User: This nanobody covers a patch of helices and adjoining loops on a bacteriocin immunity protein. What does that surface offer?

Target sequence: MSDTKEYLIELVQQLMDCSGSEEELDEILVKVKSMVVDPYISDYIYWSDLSAEEVVEKALSYKPICL

Starting nanobody: QVQLVESGGGLVQAGGSLRLSCAASGFSIRKKVVAWYRQAPGKQRELVAAIALMDLTRYADFVKGRFTISRGNAKNTVYLQMNSLSVEDTAVYYCATGPRIGRSGEYDYWGQGTQVTVSS

Folding the sequences together gives this model.
Amino acid sequence: MSDTKEYLIELVQQLMDCSGSEEELDEILVKVKSMVVDPYISDYIYWSDLSAEEVVEKALSYKPICL
Amino acid sequence: QVQLVESGGGLVQAGGSLRLSCAASGFSIRKKVVAWYRQAPGKQRELVAAIALMDLTRYADFVKGRFTISRGNAKNTVYLQMNSLSVEDTAVYYCATGPRIGRSGEYDYWGQGTQVTVSS
């Protein structure tokens, strides 16, 4: 749903802007990880040059291995 | 004002250990990535280790389990425990902070560095 995608982008951007208290940022990271199946989304956030939009697009296109 | 001060460097024999400290002021170390870089004479600066929110960590391949990055939130300080040091670890070690590790190592702030010298 595009509403969910836009919301996720805003949360990732907030992490990248370091905007908020320590507790708020912790809660945002937990929420972001819960909103996608891709276990590597935090790697995209902290260990890459991707924009918030690119992070979300990569995480949402993740294909878990089936069988 | 944001400031990073490294300490704990010195002379150590090969096989030995050192613990580096990066004391931060003007921001919370929990809110940003804090990373250690090193630069040997005539070499390019290279990532050693980094720590982010919720203790997410990353290490350069050459670390090979010898170094551990951690933080003490009560002291607003990031540590690098370096074990099994070799001559090839001789360098100035810098800490840096920013929202993430960029491909070019772009960071908001850098410390002045601490010298680590490993003798054979």

Reply: The target offers an aromatic pair, Tyr46 and Trp47, a hydrophobic strip of Leu25, Leu29 and Val30, and acidic groups at Glu22, Asp26 and Asp49. The binder's CDR1 meets the first two acids, CDR2 spans the strip and the aromatics, and CDR3 runs from the aromatics to Asp49. All structures and outcomes here are computed predictions, not measurements. Numbering is sequential along each chain, not an antibody scheme.

User: The first round makes M54S in CDR2. What happens?

Reply: The modelled interface deteriorates sharply. The binder's Met54 lies against the target's Asp26, Leu29 and Val30, whereas the serine variant has no reliable placement. Serine is probably too short and polar to cover that largely hydrophobic spot.

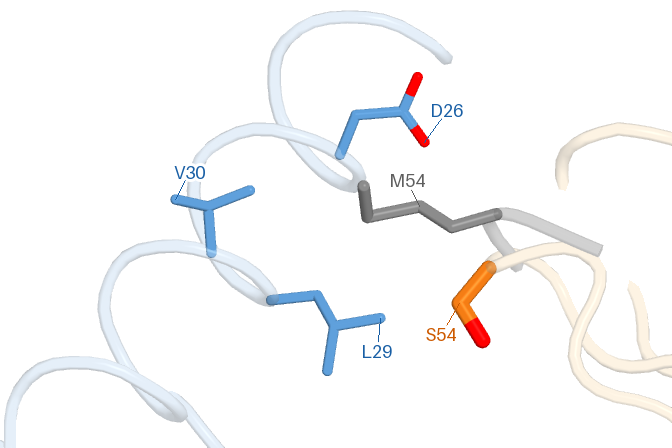
M54S is shown near target Asp26, Leu29 and Val30, with the old side chain gray, the new one orange and target residues blue. The close-ups each come from a single predicted structure, whose polar contacts are dashed; the discussion ignores those that don't recur across predictions.

User: What about L56Y, in the same loop?

Reply: It brings a large deterioration. Binder Leu56 rests on target Tyr46, and with tyrosine there the docking becomes uncertain. A rigid ring may be too bulky beside the target's own aromatics.

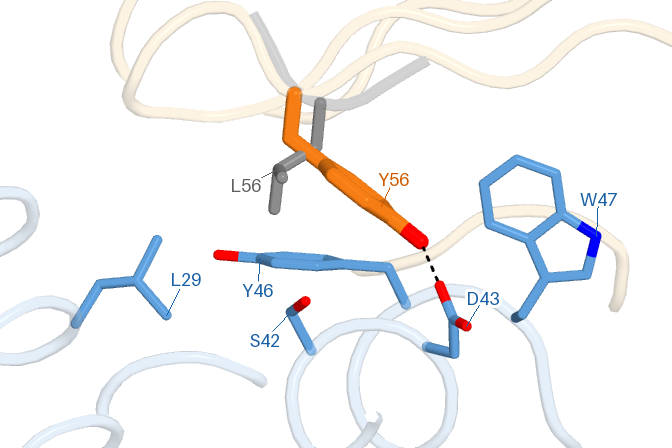
L56Y is shown with target Ser42, Tyr46 and Trp47.

User: And R103H, in CDR3?

Reply: The modelled interface is essentially unchanged, so the starting design stays. Binder Arg103 forms a salt bridge and a backbone hydrogen bond with target Asp49. Histidine still hydrogen bonds to that acid, suggesting that the charge pair is dispensable.

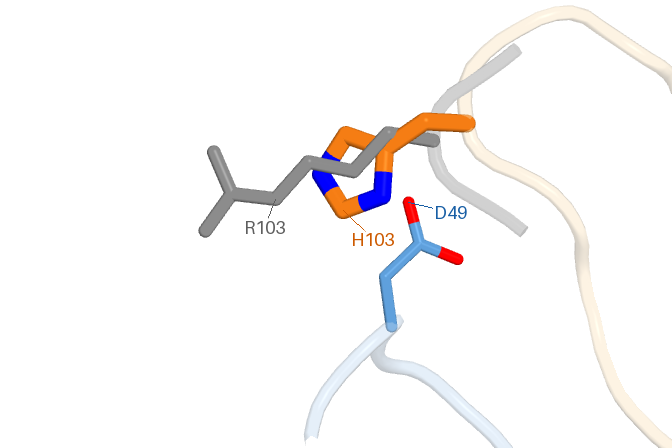
R103H is shown beside target Asp49.

User: How does K31R in CDR1 fare?

Reply: The modelled interface deteriorates badly. Binder Lys31 hydrogen bonds to the target's Gly20 backbone and lies along Ser21, Glu22 and Leu25. Arginine keeps the charge but yields no dependable pose, perhaps because its broad tip does not fit there.

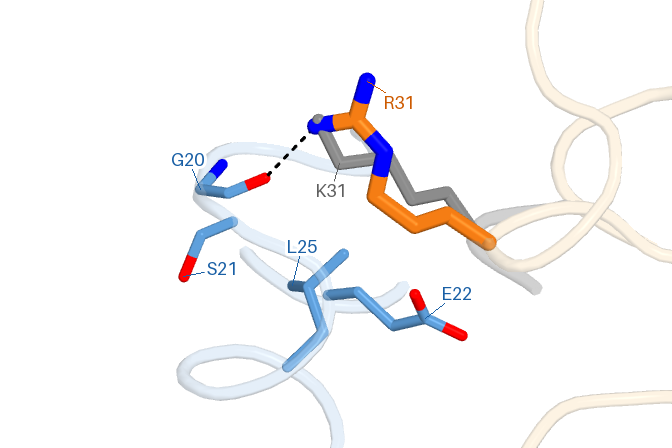
K31R is shown with target Gly20, Ser21, Glu22 and Leu25.

User: What comes of L56I in CDR2 with P99S, I101L and Y107L in CDR3?

Reply: The modelled interface improves, making this the best design so far. Binder Ile56 reaches target Trp47 as well as Tyr46, while Leu101 preserves the backbone bond to Tyr46 and the packing against Trp47. Position 99 still only grazes the target, and 107 makes no lasting contact. Elsewhere, binder Arg100 gains target Met16, and binder Lys31 loses target Ser21. Fuller coverage of the aromatics may help, but no single edit can take the credit.

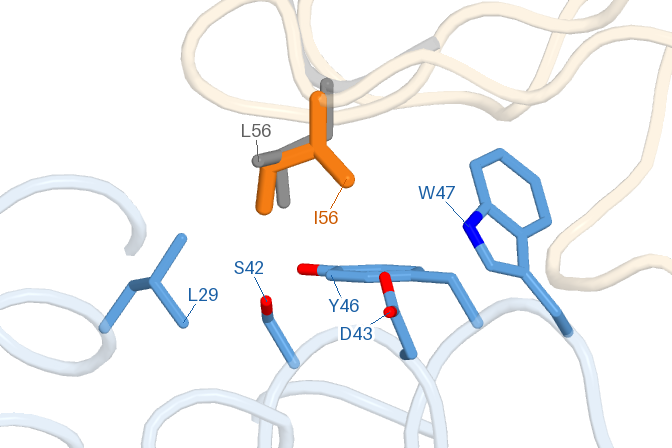
L56I is shown with target Ser42, Tyr46 and Trp47.

User: With those four carried forward, what does L101P do?

Reply: The modelled interface deteriorates severely. Binder Pro101 merely brushes target Tyr46, losing the backbone bond and the Trp47 contact, and binder Lys31 leaves target Leu25. Proline has no amide hydrogen and restricts the backbone, which probably disrupts the pairing.

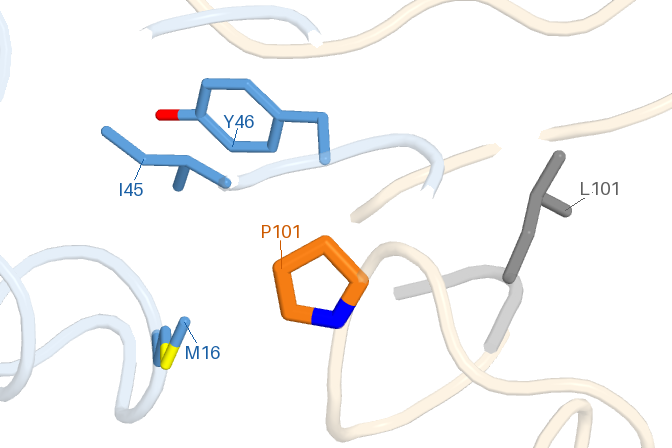
L101P is shown with target Met16, Ile45 and Tyr46.

User: Next come M54R and I56R in CDR2, with R100Q and G102Y in CDR3. What follows?

Reply: A steep deterioration follows, with no trustworthy pose. Charges replace the binder's hydrophobic Met54 and Ile56, and a ring replaces Gly102, which skims the target. Also gone is binder Arg100, which hydrogen bonds to the target backbone at Ser48 and Leu50. Any of these could be responsible.

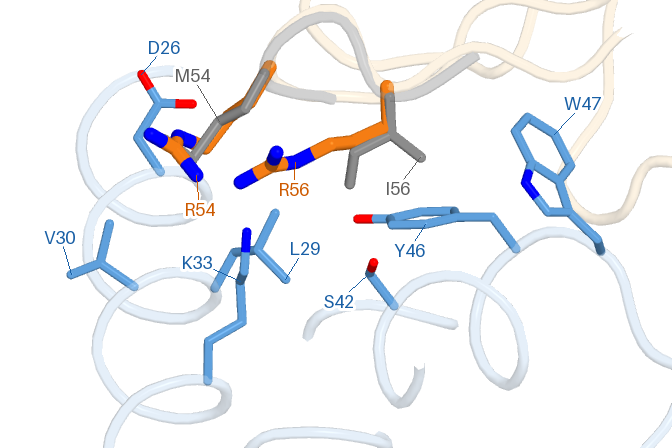
M54R and I56R are shown with target Leu29, Val30, Tyr46 and Trp47.

User: What does R103S do?

Reply: It improves the modelled interface and is kept. In the best design so far, binder Arg103 hardly reaches target Asp49, whereas serine hydrogen bonds to it through both backbone and side chain. A short polar group seems to suit this acid at close range.

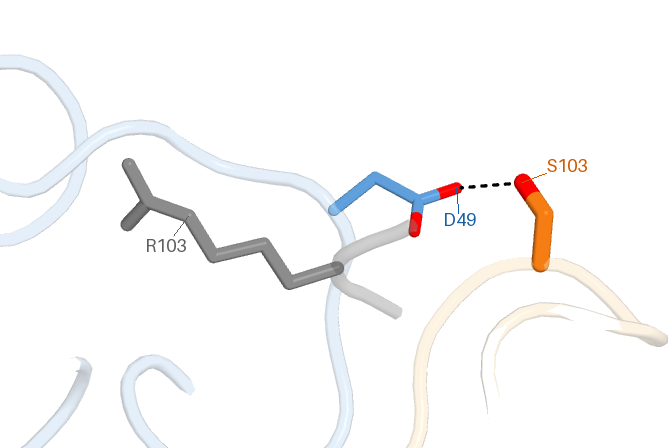
R103S is shown beside target Asp49.

User: And K32R, in CDR1?

Reply: The modelled interface deteriorates. Either side chain only grazes target Cys18. Binder Ser103 loses its backbone bond to target Asp49, but the local contacts do not explain why.

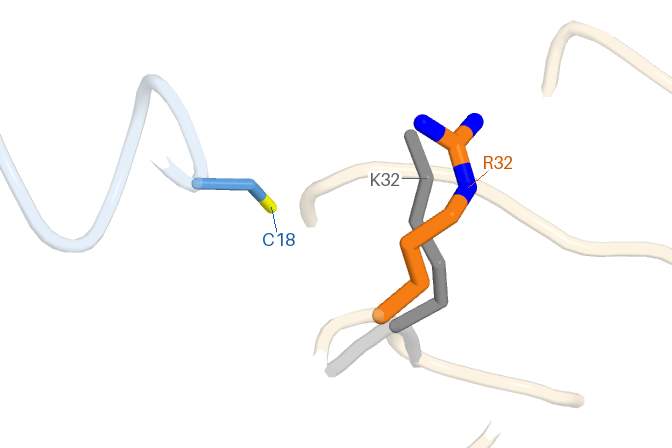
K32R is shown beside target Cys18.

User: How does L101P fare now that the binder has Ser103?

Reply: Again the modelled interface deteriorates greatly. Binder Leu101 now pairs with the target backbone at Tyr46 and Ser48, and proline loses both bonds while still touching Trp47. New contacts elsewhere, including binder Ile56 with target Ser42, do not compensate, which suggests the backbone pairing matters.

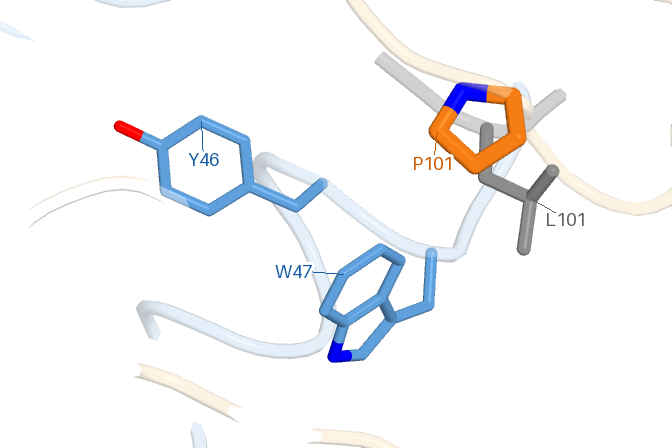
L101P is shown with target Tyr46 and Trp47.

User: What about M54Y?

Reply: The deterioration is large. Methionine's fit against target Asp26, Leu29 and Val30 gives way to an unsettled pose. Taken with the serine result, this suggests a need for a flexible hydrophobic chain rather than bulk alone.

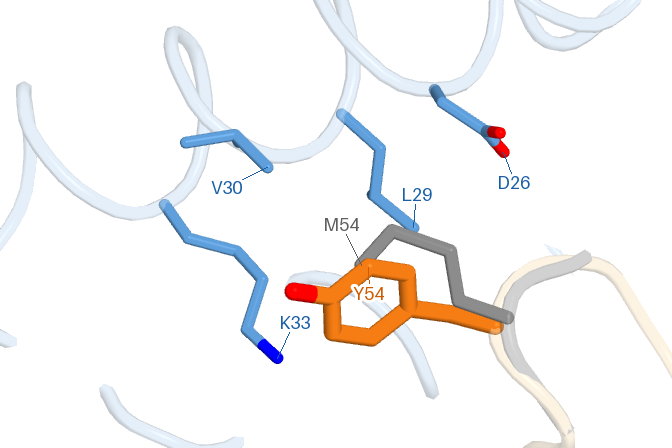
M54Y is shown with target Asp26, Leu29, Val30 and Lys33.

User: And L101F?

Reply: The modelled interface deteriorates heavily, and the binder cannot be placed with confidence. Phenylalanine could in principle make leucine's backbone bonds, so its ring may instead crowd target Trp47.

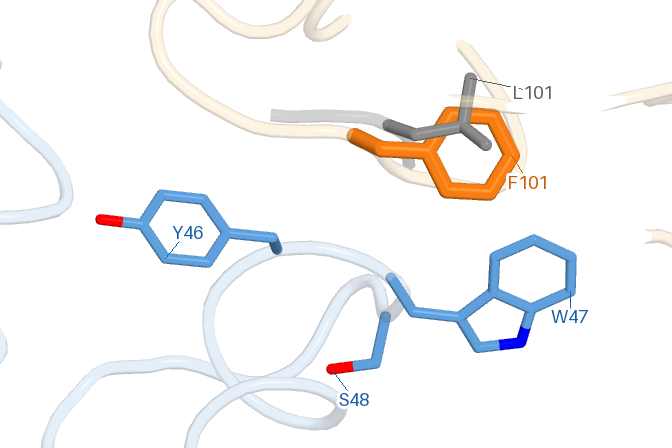
L101F is shown with target Tyr46, Trp47 and Ser48.

User: Another round combines S28T, K31G and V33T in CDR1 with G102A in CDR3. How does it go?

Reply: Together they cause a major deterioration. Binder Thr28 lacks serine's hydrogen bond to target Glu22, Gly31 gives up lysine's hold on target Gly20 and Leu25, and Thr33 keeps target Trp47 but loses Tyr46. Binder Ala102 gains contact with target Asp49. The thinned CDR1 contacts are a plausible cause, though no edit is isolated.

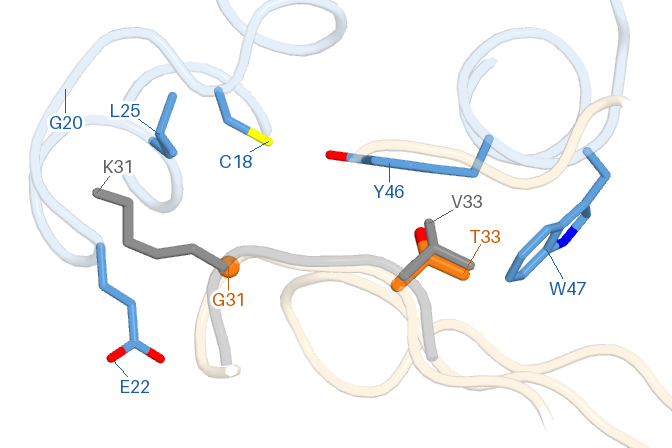
K31G and V33T are shown with target Gly20, Glu22, Leu25, Tyr46 and Trp47.

User: What happens with I29S, in CDR1?

Reply: The modelled interface improves, and Ser29 joins the best design so far. Neither residue touches the target consistently, and the only contact change is that binder Arg100 comes off target Asp49. The contacts leave this gain unexplained.

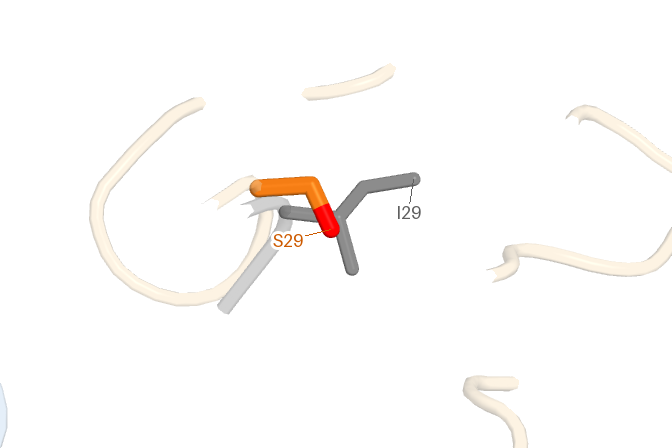
I29S is shown with no target residue close enough to draw.

User: How about R30N in CDR1 with L53M, I56V and R58Y in CDR2?

Reply: The modelled interface deteriorates drastically. Binder Asn30 hydrogen bonds to target Glu22 but loses arginine's salt bridges to Glu22 and Asp26. Binder Met53 keeps leucine's contacts, Val56 trades target Tyr46 for Ser42, and Tyr58 drops a bond to the target's Trp47 backbone. Lost charge pairing may contribute, but the effects cannot be separated.

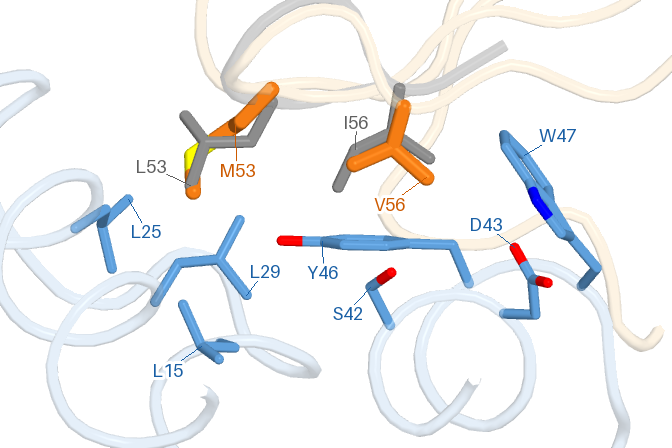
L53M and I56V are shown with target Leu25, Leu29, Ser42, Tyr46 and Trp47.

User: What of K32R, I56L, G102F and E106S, spread over all three loops?

Reply: With these the modelled interface improves, and all four are carried forward. Binder Phe102 lies against target Ser48 and Asp49, which glycine only skimmed, and binder Leu56 adds target Ser42 to the aromatic pair. Positions 32 and 106 still make little or no contact. Binder Arg100 gains target Ile45, while binder Arg58 and Ser103 each lose a hydrogen bond. Broader packing may outweigh those losses. K32R was unfavorable alone, so being kept does not show that it helps.

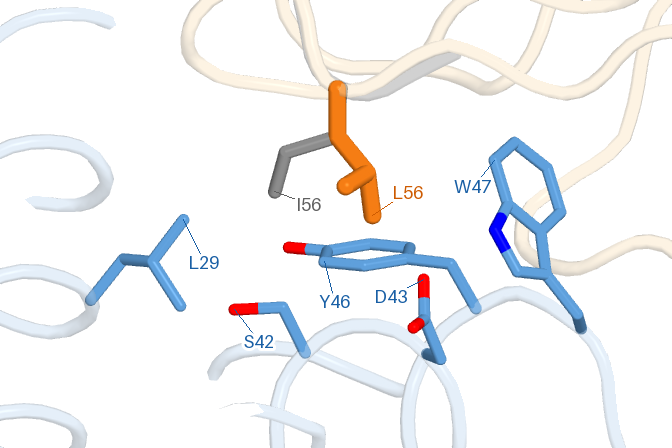
I56L is shown with target Ser42, Tyr46 and Trp47.

User: And S28T in CDR1, D55G in CDR2, and G98P and F102G in CDR3?

Reply: The modelled interface deteriorates sharply, leaving no credible pose. The edits alter binder Ser28, which hydrogen bonds to target Glu22, and remove the ring covering target Ser48 and Asp49. Binder Asp55 and Gly98 have no stable contacts, but adding or removing glycine and proline can reshape loops. The cause remains open.

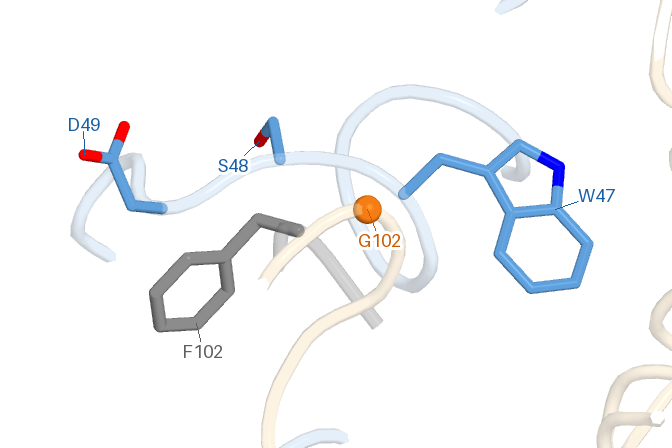
F102G is shown with target Trp47, Ser48 and Asp49.

User: Which design is best overall?

Reply: It is the one from the round with K32R, I56L, G102F and E106S, and its modelled interface is confident and greatly improved over the start. It carries I29S, K32R, P99S, I101L, G102F, R103S, E106S and Y107L, with position 56 back at leucine.

Final nanobody: QVQLVESGGGLVQAGGSLRLSCAASGFSSRKRVVAWYRQAPGKQRELVAAIALMDLTRYADFVKGRFTISRGNAKNTVYLQMNSLSVEDTAVYYCATGSRLFSSGSLDYWGQGTQVTVSS

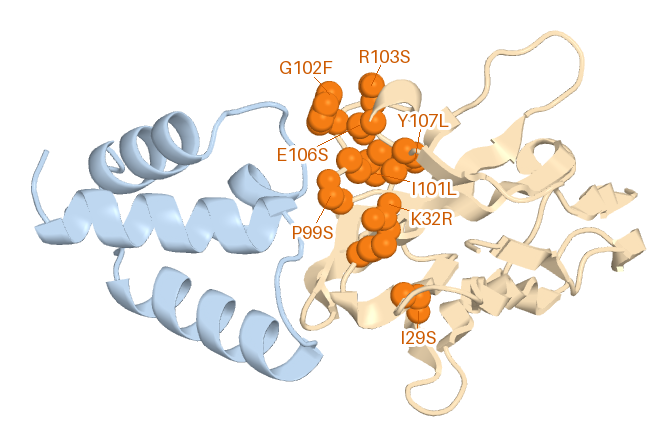
The final complex shows the target in pale blue and the binder in pale orange, with side chains that differ from the start as orange spheres.

User: So what does this target want from a binder?

Reply: The predictions favor a polar, positive CDR1, with binder Ser28, Arg30 and Lys31 meeting target Glu22, Asp26 and the Gly20 backbone. They favor aliphatic side chains in the middle: binder Leu53 and Met54 on the hydrophobic strip, and Val33, Ala50, Ala52 and leucine or isoleucine at 56 and 101 on the target's aromatic pair, flanked by binder Arg58.

In CDR3, they favor Arg100 bonding to the target backbone, a backbone at 101 free to pair with target Tyr46, and a small polar residue at 103. Serine at 29 also helps, for unclear reasons, while phenylalanine at 102 has support only in combination.

They disfavor proline at 101, aromatic rings at 54, 56 or 101, serine at 54, and even the conservative change to arginine at 31.